A glycine, the one residue with no side chain, sits on a helix in the middle of this binding site, with hydrophobic and charged neighbors around it. The target is a DUF1844 domain-containing protein from Verrucomicrobiota, possibly just one domain of it.

Target sequence: MAEVQKDTIGSREDTLRFLDLVGLFSTQGMMALGKLANPATGKAEKNLAAAQLFIDMLDMLERKTRNNLTADEAKVLRSALTDLRLMFVEESKASTEPSKSEAQETGTNETKVRFQKKYD

Starting design, a two-helix minibinder: MSKEKILKIFARYYFEIFSIALDFIKNDDDDDDDDDDDDEIILKLVDSFAKRFKRQVKLVLAVQ

The two are predicted to dock like this:
């Protein structure tokens, strides 16, 4: 009975702790994408390299826990990754947009990062 | 992505966590009155998530 009670407690607490961990890394990724202000500076600053690191950590977590998560845990983790990856792509496109100058009036029409500058 | 979309992503995430935690408490009450300590730990975790959600909403709204 004590062993069964211990397993039951650990499983539910671990589910909430797992979701908390996913949320913490997801928040750090979104902060690195400029979606939250940094509480230490009061400013939002985009750092795509840092954002990629947090996404990679969540991706590693998914791989190492594959087939070992509850349905709820897997759903939340995969949803967080999907959202972060979409935000990362959007912010990567924004970082490559030319400044507003006449030399760059031929702006982008696609999400492709490899937009040629029309000089080709 | 707009602030509204970011806030919806946060809200969906925390609502899912709250729903999961409430299901743990509801199912526990059906089975056993002796698990009050278990429910207390779950409620403390939920309180922590709620405080974090409020803080994160403020940080999204503070983006200039």
């Amino acid at each position: 009975m004590a062993e069964v009670q211990k397993d039951t407690i650990g499983s539910r607490e671990d589910t909430l702790r797992f979701l908390d961990l996913v949320g913490l890394f997801s928040t750090q990724g979104m902060m690195a994408l400029g979606k939250l202000a940094n509480p230490a500076t009061g400013k939002a600053e985009k750092n795509l390299a840092a954002a990629q690191l947090f996404i990679d950590m969540l991706d590693m977590l998914e791989r190492k826990t594959r087939n070992n998560l509850t349905a709820d845990e897997a759903k939340v983790l995969r949803s967080a990754l999907t959202d972060l990856r979409l935000m990362f792509v959007e912010e990567s496109k924004a970082s490559t947009e030319p400044s507003k100058s006449e030399a760059q009036e031929t702006g982008t029409n696609e999400t492709k990062v490899r937009f040629q500058k029309k000089y080709d | 992505m707009s602030k509204e979309k970011i806030l919806k992503i946060f809200a969906r995430y925390y609502f899912e966590i709250f729903s999961i935690a409430l299901d743990f408490i509801k199912n526990d009450d059906d089975d056993d009155d002796d698990d009050d300590d278990d429910d207390e730990i779950i409620l403390k975790l939920v309180d922590s998530f709620a405080k974090r959600f409020k803080r994160q909403v403020k940080l999204v709204l503070a983006v200039q």

All structures here are modeled, so every effect on binding is a prediction, not a measurement. Each variant is built on and compared with the template, the best design so far. Substitutions are always in the binder.

In the binder's first helix, Ile6 rests against target Lys35 and Ile9 against target Asp83. What does p.Ile6Ala + p.Ile9Lys do?

Prediction: The variant scores below the template. Lys9 forms a salt bridge with Asp83, but binder Arg12 loses its own, and Ala6 makes no lasting contact. One bridge seems merely to replace another while packing is lost.

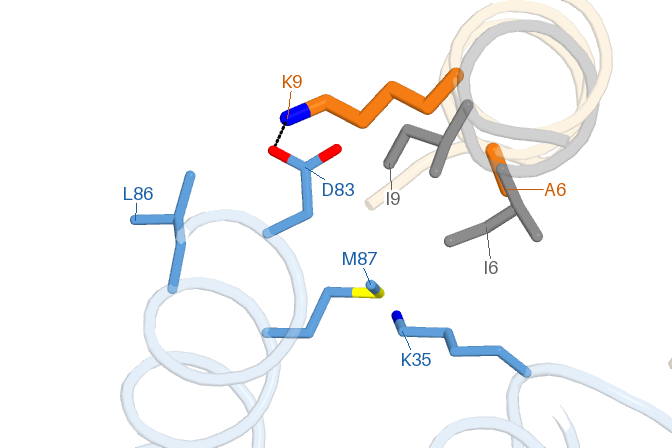
Positions of p.Ile6Ala + p.Ile9Lys near target Lys35, Asp83 and Met87, with old side chains gray, new ones orange and target residues blue. Only one of the repeated predictions is pictured each time, with dashes for its possible hydrogen bonds; the text follows the consensus of the predictions, so the two can differ.

Phe10, in the first helix, touches target Met30 and Leu36; Leu45, in the second, touches target Leu16. How does p.Phe10Trp + p.Leu45Asp fare?

Prediction: It is expected to reduce affinity. Trp10 adds target Ser26 and Thr27 to its contacts, while Asp45 stays against Leu16. Placing a charge against a leucine may cost more than the larger ring gains.

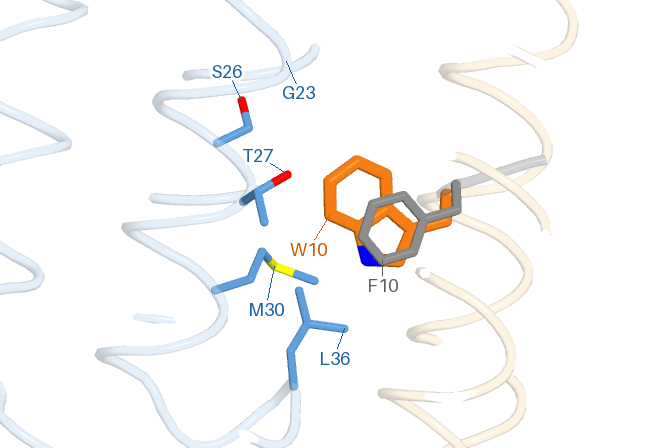
The p.Phe10Trp substitution beside target Ser26, Thr27, Met30 and Leu36.

Tyr13, in the first helix, lies on target Gly23 and Val76 and hydrogen-bonds to the backbone of Leu19 and Gly23. Phe49, in the second, covers target Leu16 and Asp20. What follows from p.Tyr13Ile + p.Phe49Asp?

Prediction: The variant is far inferior by the score. Ile13 has no stable partner, and Asp49 sits near the like-charged Asp20. Lost packing and repulsion probably both contribute.

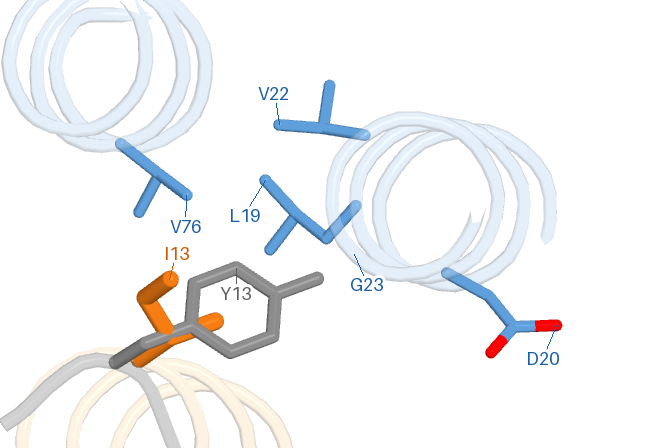
The p.Tyr13Ile substitution with target Leu19, Gly23 and Val76.

Ile6 contacts target Lys35. Further along its helix, Phe24 lies against target Arg12, Thr15 and Leu16, with a backbone hydrogen bond to Arg12. What about p.Ile6Glu + p.Phe24Glu?

Prediction: Binding is much less likely, by the model, and no reliable binding arrangement emerges. Despite the basic neighbors, these positions may need hydrophobic bulk more than an opposite charge.

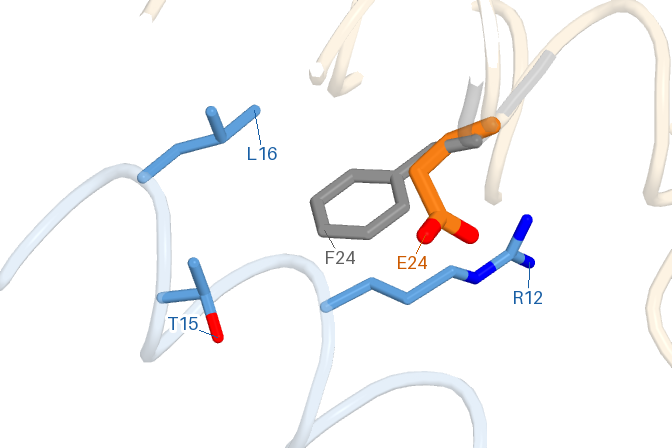
The p.Phe24Glu substitution, overlaid on the template's pose, near target Arg12, Thr15 and Leu16.

Take the same two residues, with the same partners. How does p.Ile6Met + p.Phe24Tyr compare?

Prediction: It scores below the template. Met6 keeps target Lys35 and adds Met30 and Met87, and Tyr24 retains the phenylalanine's contacts. Nothing in these contacts explains the decline.

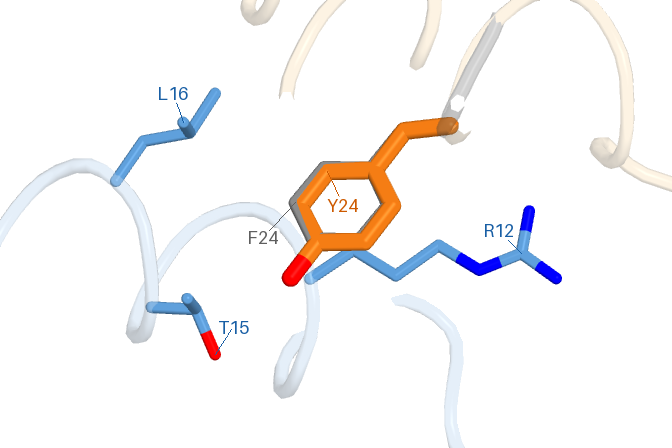
The p.Phe24Tyr substitution by target Arg12, Thr15 and Leu16, with the template overlaid on the variant's pose.

Asp28, in the loop between the helices, forms a salt bridge with target Arg12. Asp38, in the second helix, touches target Ile9 and lies near the like-charged Glu13. What is the effect of p.Asp28Ala + p.Asp38Glu?

Prediction: The pair is expected to enhance affinity and becomes the template. Ala28 only grazes Arg12, and Glu38 only grazes Glu13. Eased repulsion could be the reason, and the loop's salt bridge appears dispensable.

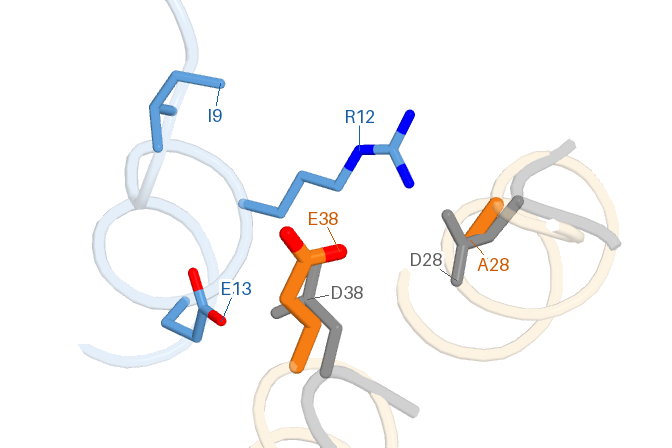
The p.Asp28Ala + p.Asp38Glu substitutions with target Ile9, Arg12 and Glu13.

Tyr13 covers target Gly23 and Val76, and Phe24 covers target Arg12, Thr15 and Leu16. Where does p.Tyr13Ser + p.Phe24Thr land?

Prediction: Far below the template, with no dependable model of the complex. Small polar side chains presumably cannot cover the surfaces under these two rings.

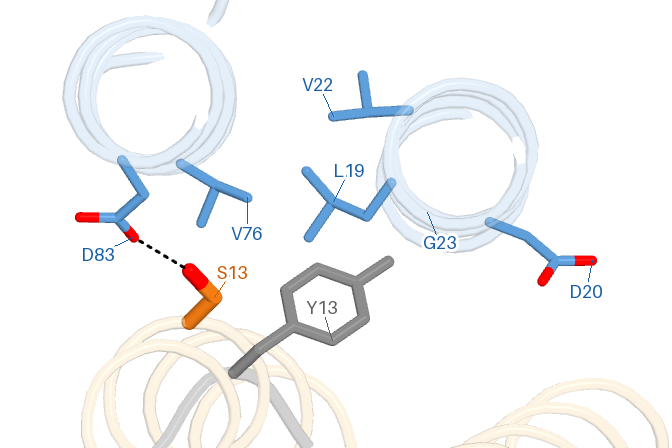
The p.Tyr13Ser substitution near target Leu19, Gly23 and Val76.

Leu59, late in the second helix, meets the target loop at Leu36, Ala37 and Pro39, with a backbone hydrogen bond to Ala37. Tyr13 still covers target Gly23. What does p.Tyr13Trp + p.Leu59Ala do?

Prediction: It is inferior by the score. Trp13 shifts to target Ser26, Met30, Ala80, Asp83 and Leu84, hydrogen-bonding to Asp83. Ala59 keeps the backbone bond but packs only against Leu36. Tryptophan may be too large for the spot over Gly23, and alanine too small for the loop.

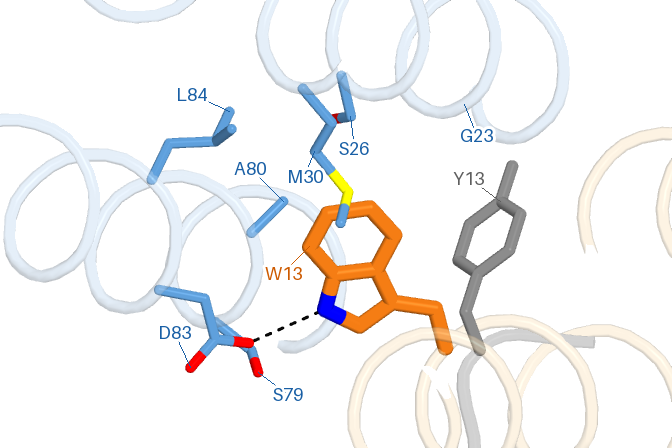
The p.Tyr13Trp substitution among target Gly23, Met30, Ala80, Asp83 and Leu84.

In the first helix, Ile9 touches target Asp83, while Glu16 touches target Val76 and forms a salt bridge with Lys75. What comes of p.Ile9Asp + p.Glu16Asn?

Prediction: Affinity is expected to fall sharply, and the binder's placement becomes uncertain. Asp9 would face Asp83, making repulsion a plausible cause, though Glu16's bridge is removed too.

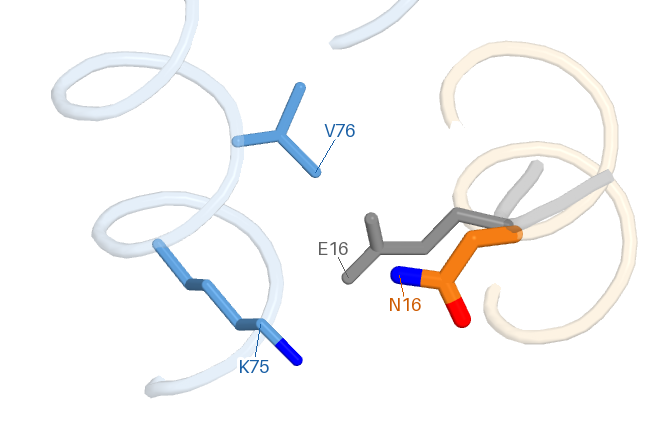
The p.Glu16Asn substitution, overlaid on the template's pose, beside target Lys75 and Val76.

One turn beyond Glu16 and its bridge to target Lys75, Ile20 touches target Asp72. How does p.Glu16Ile + p.Ile20Tyr score?

Prediction: About level with the template, which stays. Ile16 keeps only target Val76. Tyr20 hydrogen-bonds to Asp72 and reaches target Thr15, Leu16 and Leu19, but binder Tyr13 and Phe24 each lose a hydrogen bond to the target. Gains and losses may cancel.

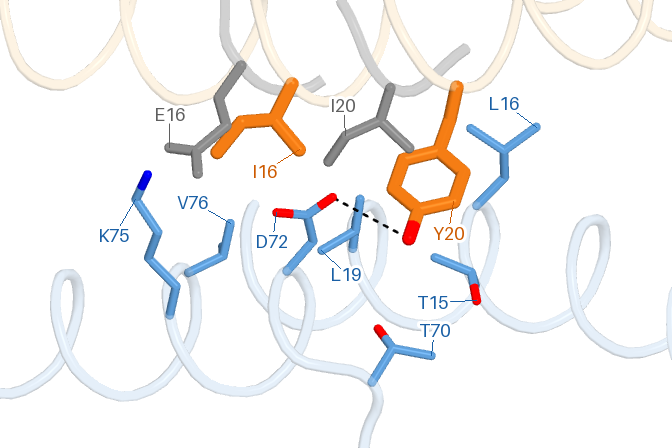
The p.Glu16Ile + p.Ile20Tyr substitutions with target Leu19, Asp72, Lys75 and Val76.

Val60, late in the second helix, leans on target Leu36, and Tyr13 on target Gly23 and Val76. What happens with p.Tyr13Asn + p.Val60Met?

Prediction: The variant is less likely to bind, by the model. Met60 keeps Leu36, whereas Asn13 merely brushes target Ser79 and Asp83. The missing ring is the likelier cause.

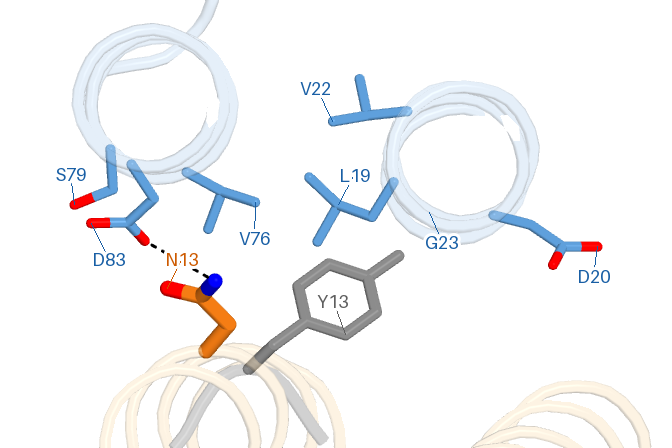
The p.Tyr13Asn substitution near target Gly23, Val76, Ser79 and Asp83.

Met1, at the binder's N-terminus, touches target Met87, and Leu59 sits against target Leu36, Ala37 and Pro39. What should p.Met1Leu + p.Leu59Phe give?

Prediction: A score far below the template's. Leu1 retains Met87. Phe59 keeps its backbone bond but no longer packs against Ala37, and binder Gln56 loses target Leu36. A rigid ring may fit this loop poorly, although these shifts look small for so large a drop.

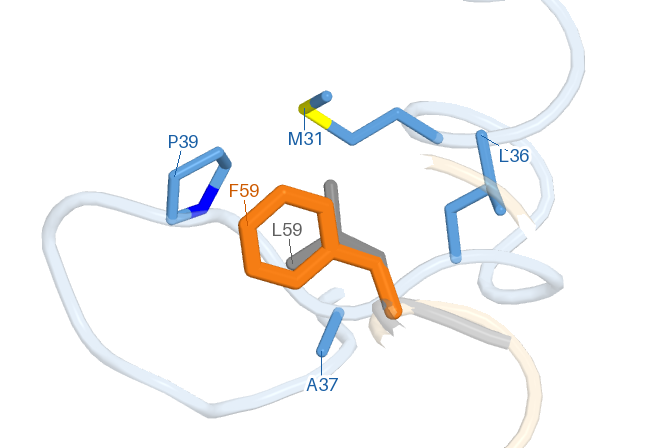
The p.Leu59Phe substitution with target Leu36, Ala37 and Pro39.

Met1 contacts target Met87; Glu16 contacts target Lys75 and Val76. How does p.Met1Ala + p.Glu16Tyr compare?

Prediction: Expected affinity is essentially unchanged, and the template is kept. Ala1 loses its hold, while Tyr16 trades the salt bridge for a hydrogen bond to target Asp72 and keeps Val76. Neither original side chain seems essential.

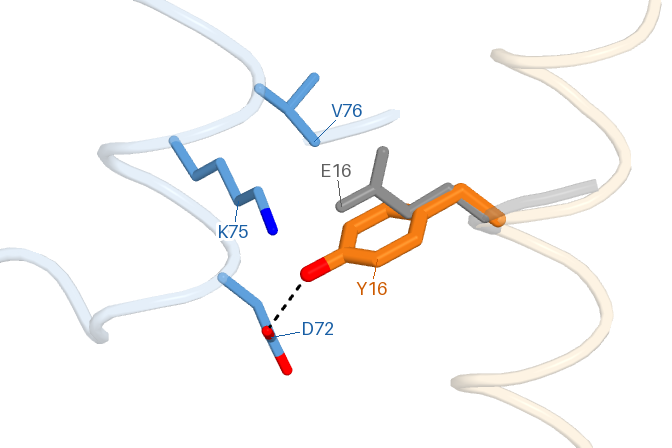
The p.Glu16Tyr substitution beside target Asp72, Lys75 and Val76.

Ile42, in the second helix, packs against target Arg12 and Leu16, and Ile6 against target Lys35. What does p.Ile6Met + p.Ile42Asn do?

Prediction: It is inferior by the score. Met6 adds target Met87, and Asn42 keeps only Leu16. A polar amide probably suits that leucine poorly, but Met6 has now appeared in two lower-scoring variants and may share the blame.

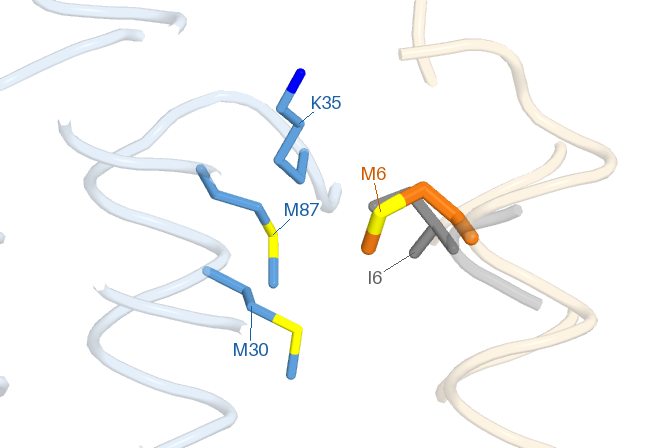
The p.Ile6Met substitution near target Met30, Lys35 and Met87.

Val63, in the binder's tail, touches target Leu36 and Ala44, near Leu59 on the same target loop. What is the result of p.Leu59Met + p.Val63Arg?

Prediction: The variant is much less likely to bind, by the model. Met59 gains target Met31 but stops packing against Ala37. Arg63 hydrogen-bonds to the backbone of target Gly34 and lies against Lys35. Binder positions 56, 60 and 63 all lose Leu36, suggesting that the cluster around it has loosened.

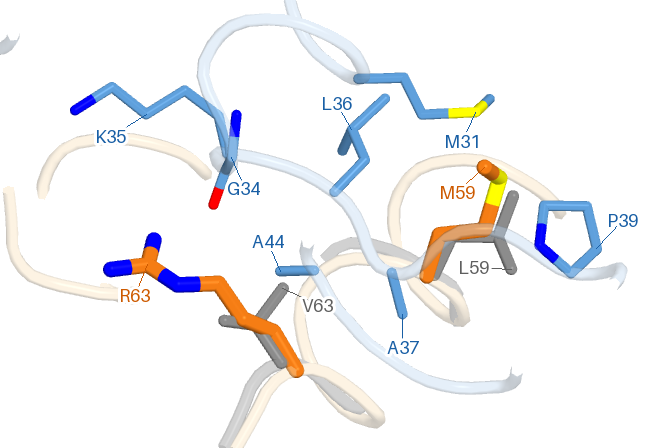
The p.Leu59Met + p.Val63Arg substitutions with target Met31, Gly34, Lys35, Leu36 and Ala44.

In the second helix, Phe49 covers target Leu16 and Asp20, while Ala62 hardly reaches target Ala37. What about p.Phe49Leu + p.Ala62Tyr?

Prediction: It is expected to reduce affinity greatly. Leu49 keeps only Asp20. Tyr62 presses against target Ala37 and Gly42, and binder Gln56 loses target Leu36. Either lost packing or crowding at the loop could be responsible.

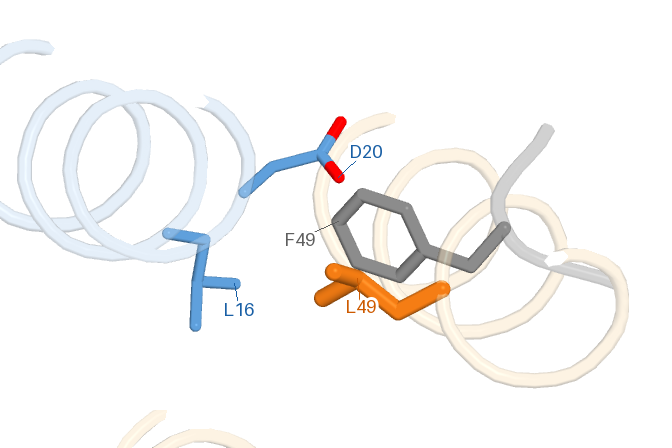
The p.Phe49Leu substitution beside target Leu16 and Asp20.

Glu16 pairs with target Lys75 and touches Val76, and loop residue Ala28 skims target Arg12. How does p.Glu16Asp + p.Ala28Tyr fare?

Prediction: It roughly ties with the template, which remains. Asp16 loses the bridge and scarcely meets Val76, and Tyr28 finds no lasting partner. Both positions appear tolerant, which points to Asp9, more than Asn16, in the earlier steep drop.

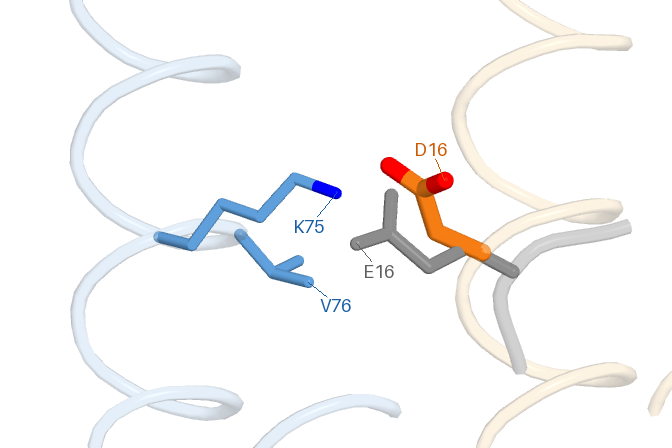
The p.Glu16Asp substitution with target Lys75 and Val76.

Ser19, in the first helix, has no regular target contact. Gln56, in the second, hydrogen-bonds to target Thr27 and packs against Thr27 and Leu36. What follows from p.Ser19Asp + p.Gln56Asn?

Prediction: The variant scores above the template and replaces it. Asn56 keeps the hydrogen bond and Leu36, Asp19 stays off the target, and binder Tyr13 gains target Val22. The shorter amide may let the helices settle closer, but the contacts offer no clear explanation.

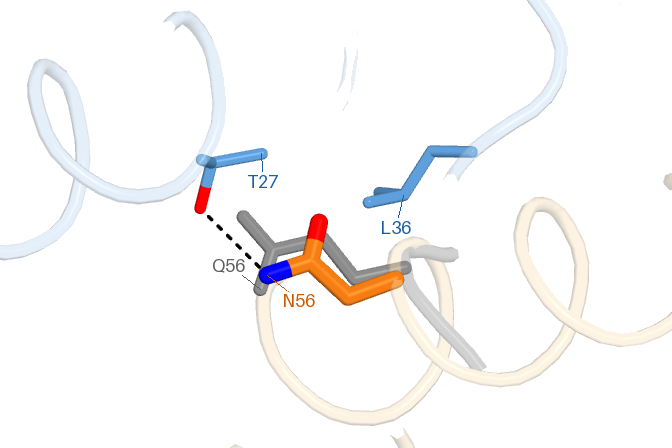
The p.Gln56Asn substitution beside target Thr27 and Leu36.

Tyr13 now lies on target Val22, Gly23 and Val76, hydrogen-bonding to the backbone of Leu19 and Gly23. Phe49 covers target Leu16 and Asp20. What does p.Tyr13Phe + p.Phe49Leu do?

Prediction: It is superior by the score and becomes the template. Phe13 gives up the hydrogen bonds, keeps the packing and adds target Ala80; Leu49 again touches only Asp20. This hydrophobic hollow may prefer a ring with no hydroxyl to bury, though neither substitution is tested alone. Leu49 is tolerated here, casting suspicion on Tyr62 in its earlier pairing.

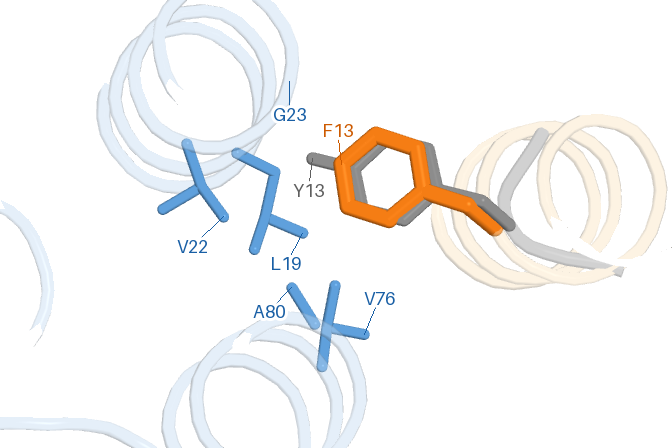
The p.Tyr13Phe substitution among target Val22, Gly23, Val76 and Ala80.

This last template is the best design overall, carrying p.Tyr13Phe + p.Ser19Asp + p.Asp28Ala + p.Asp38Glu + p.Phe49Leu + p.Gln56Asn. It scores far above the start, and its interface is modeled with confidence.

Final design: MSKEKILKIFARFYFEIFDIALDFIKNADDDDDDDDDEDEIILKLVDSLAKRFKRNVKLVLAVQ

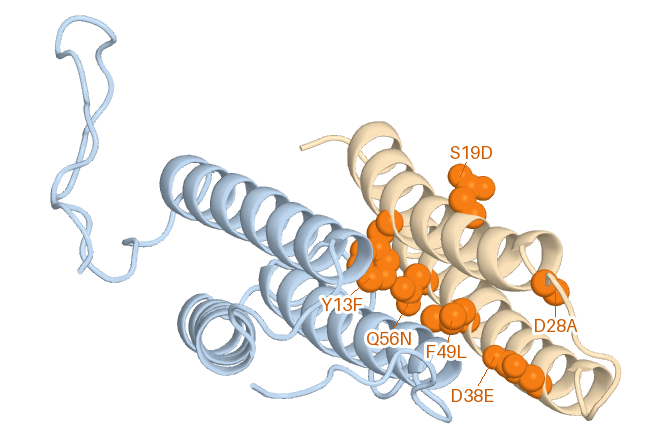
The whole final complex, with the target pale blue, the binder pale orange and side chains that differ from the start as orange spheres.

Since every variant pairs two substitutions, the lessons for single positions are inferences. The predictions favor a phenylalanine-sized ring at binder position 13, over target Gly23, and hydrophobic cover for target Leu16 from binder Phe24, Ile42 and Leu45. They favor keeping binder Ile6 and Phe10, along with compact aliphatic residues at 59, 60 and 63 around target Leu36. A short amide at 56 suits target Thr27. Binder Arg52 keeps its salt bridge to target Asp20, whereas the bridges from positions 16 and 28 look optional.

The predictions disfavor acids facing target Asp20 or Asp83, small polar residues in place of the rings at 13 and 24, and extra bulk against the Leu36 loop. Here, added contacts seem to count for less than side chains that fit the surface beneath them.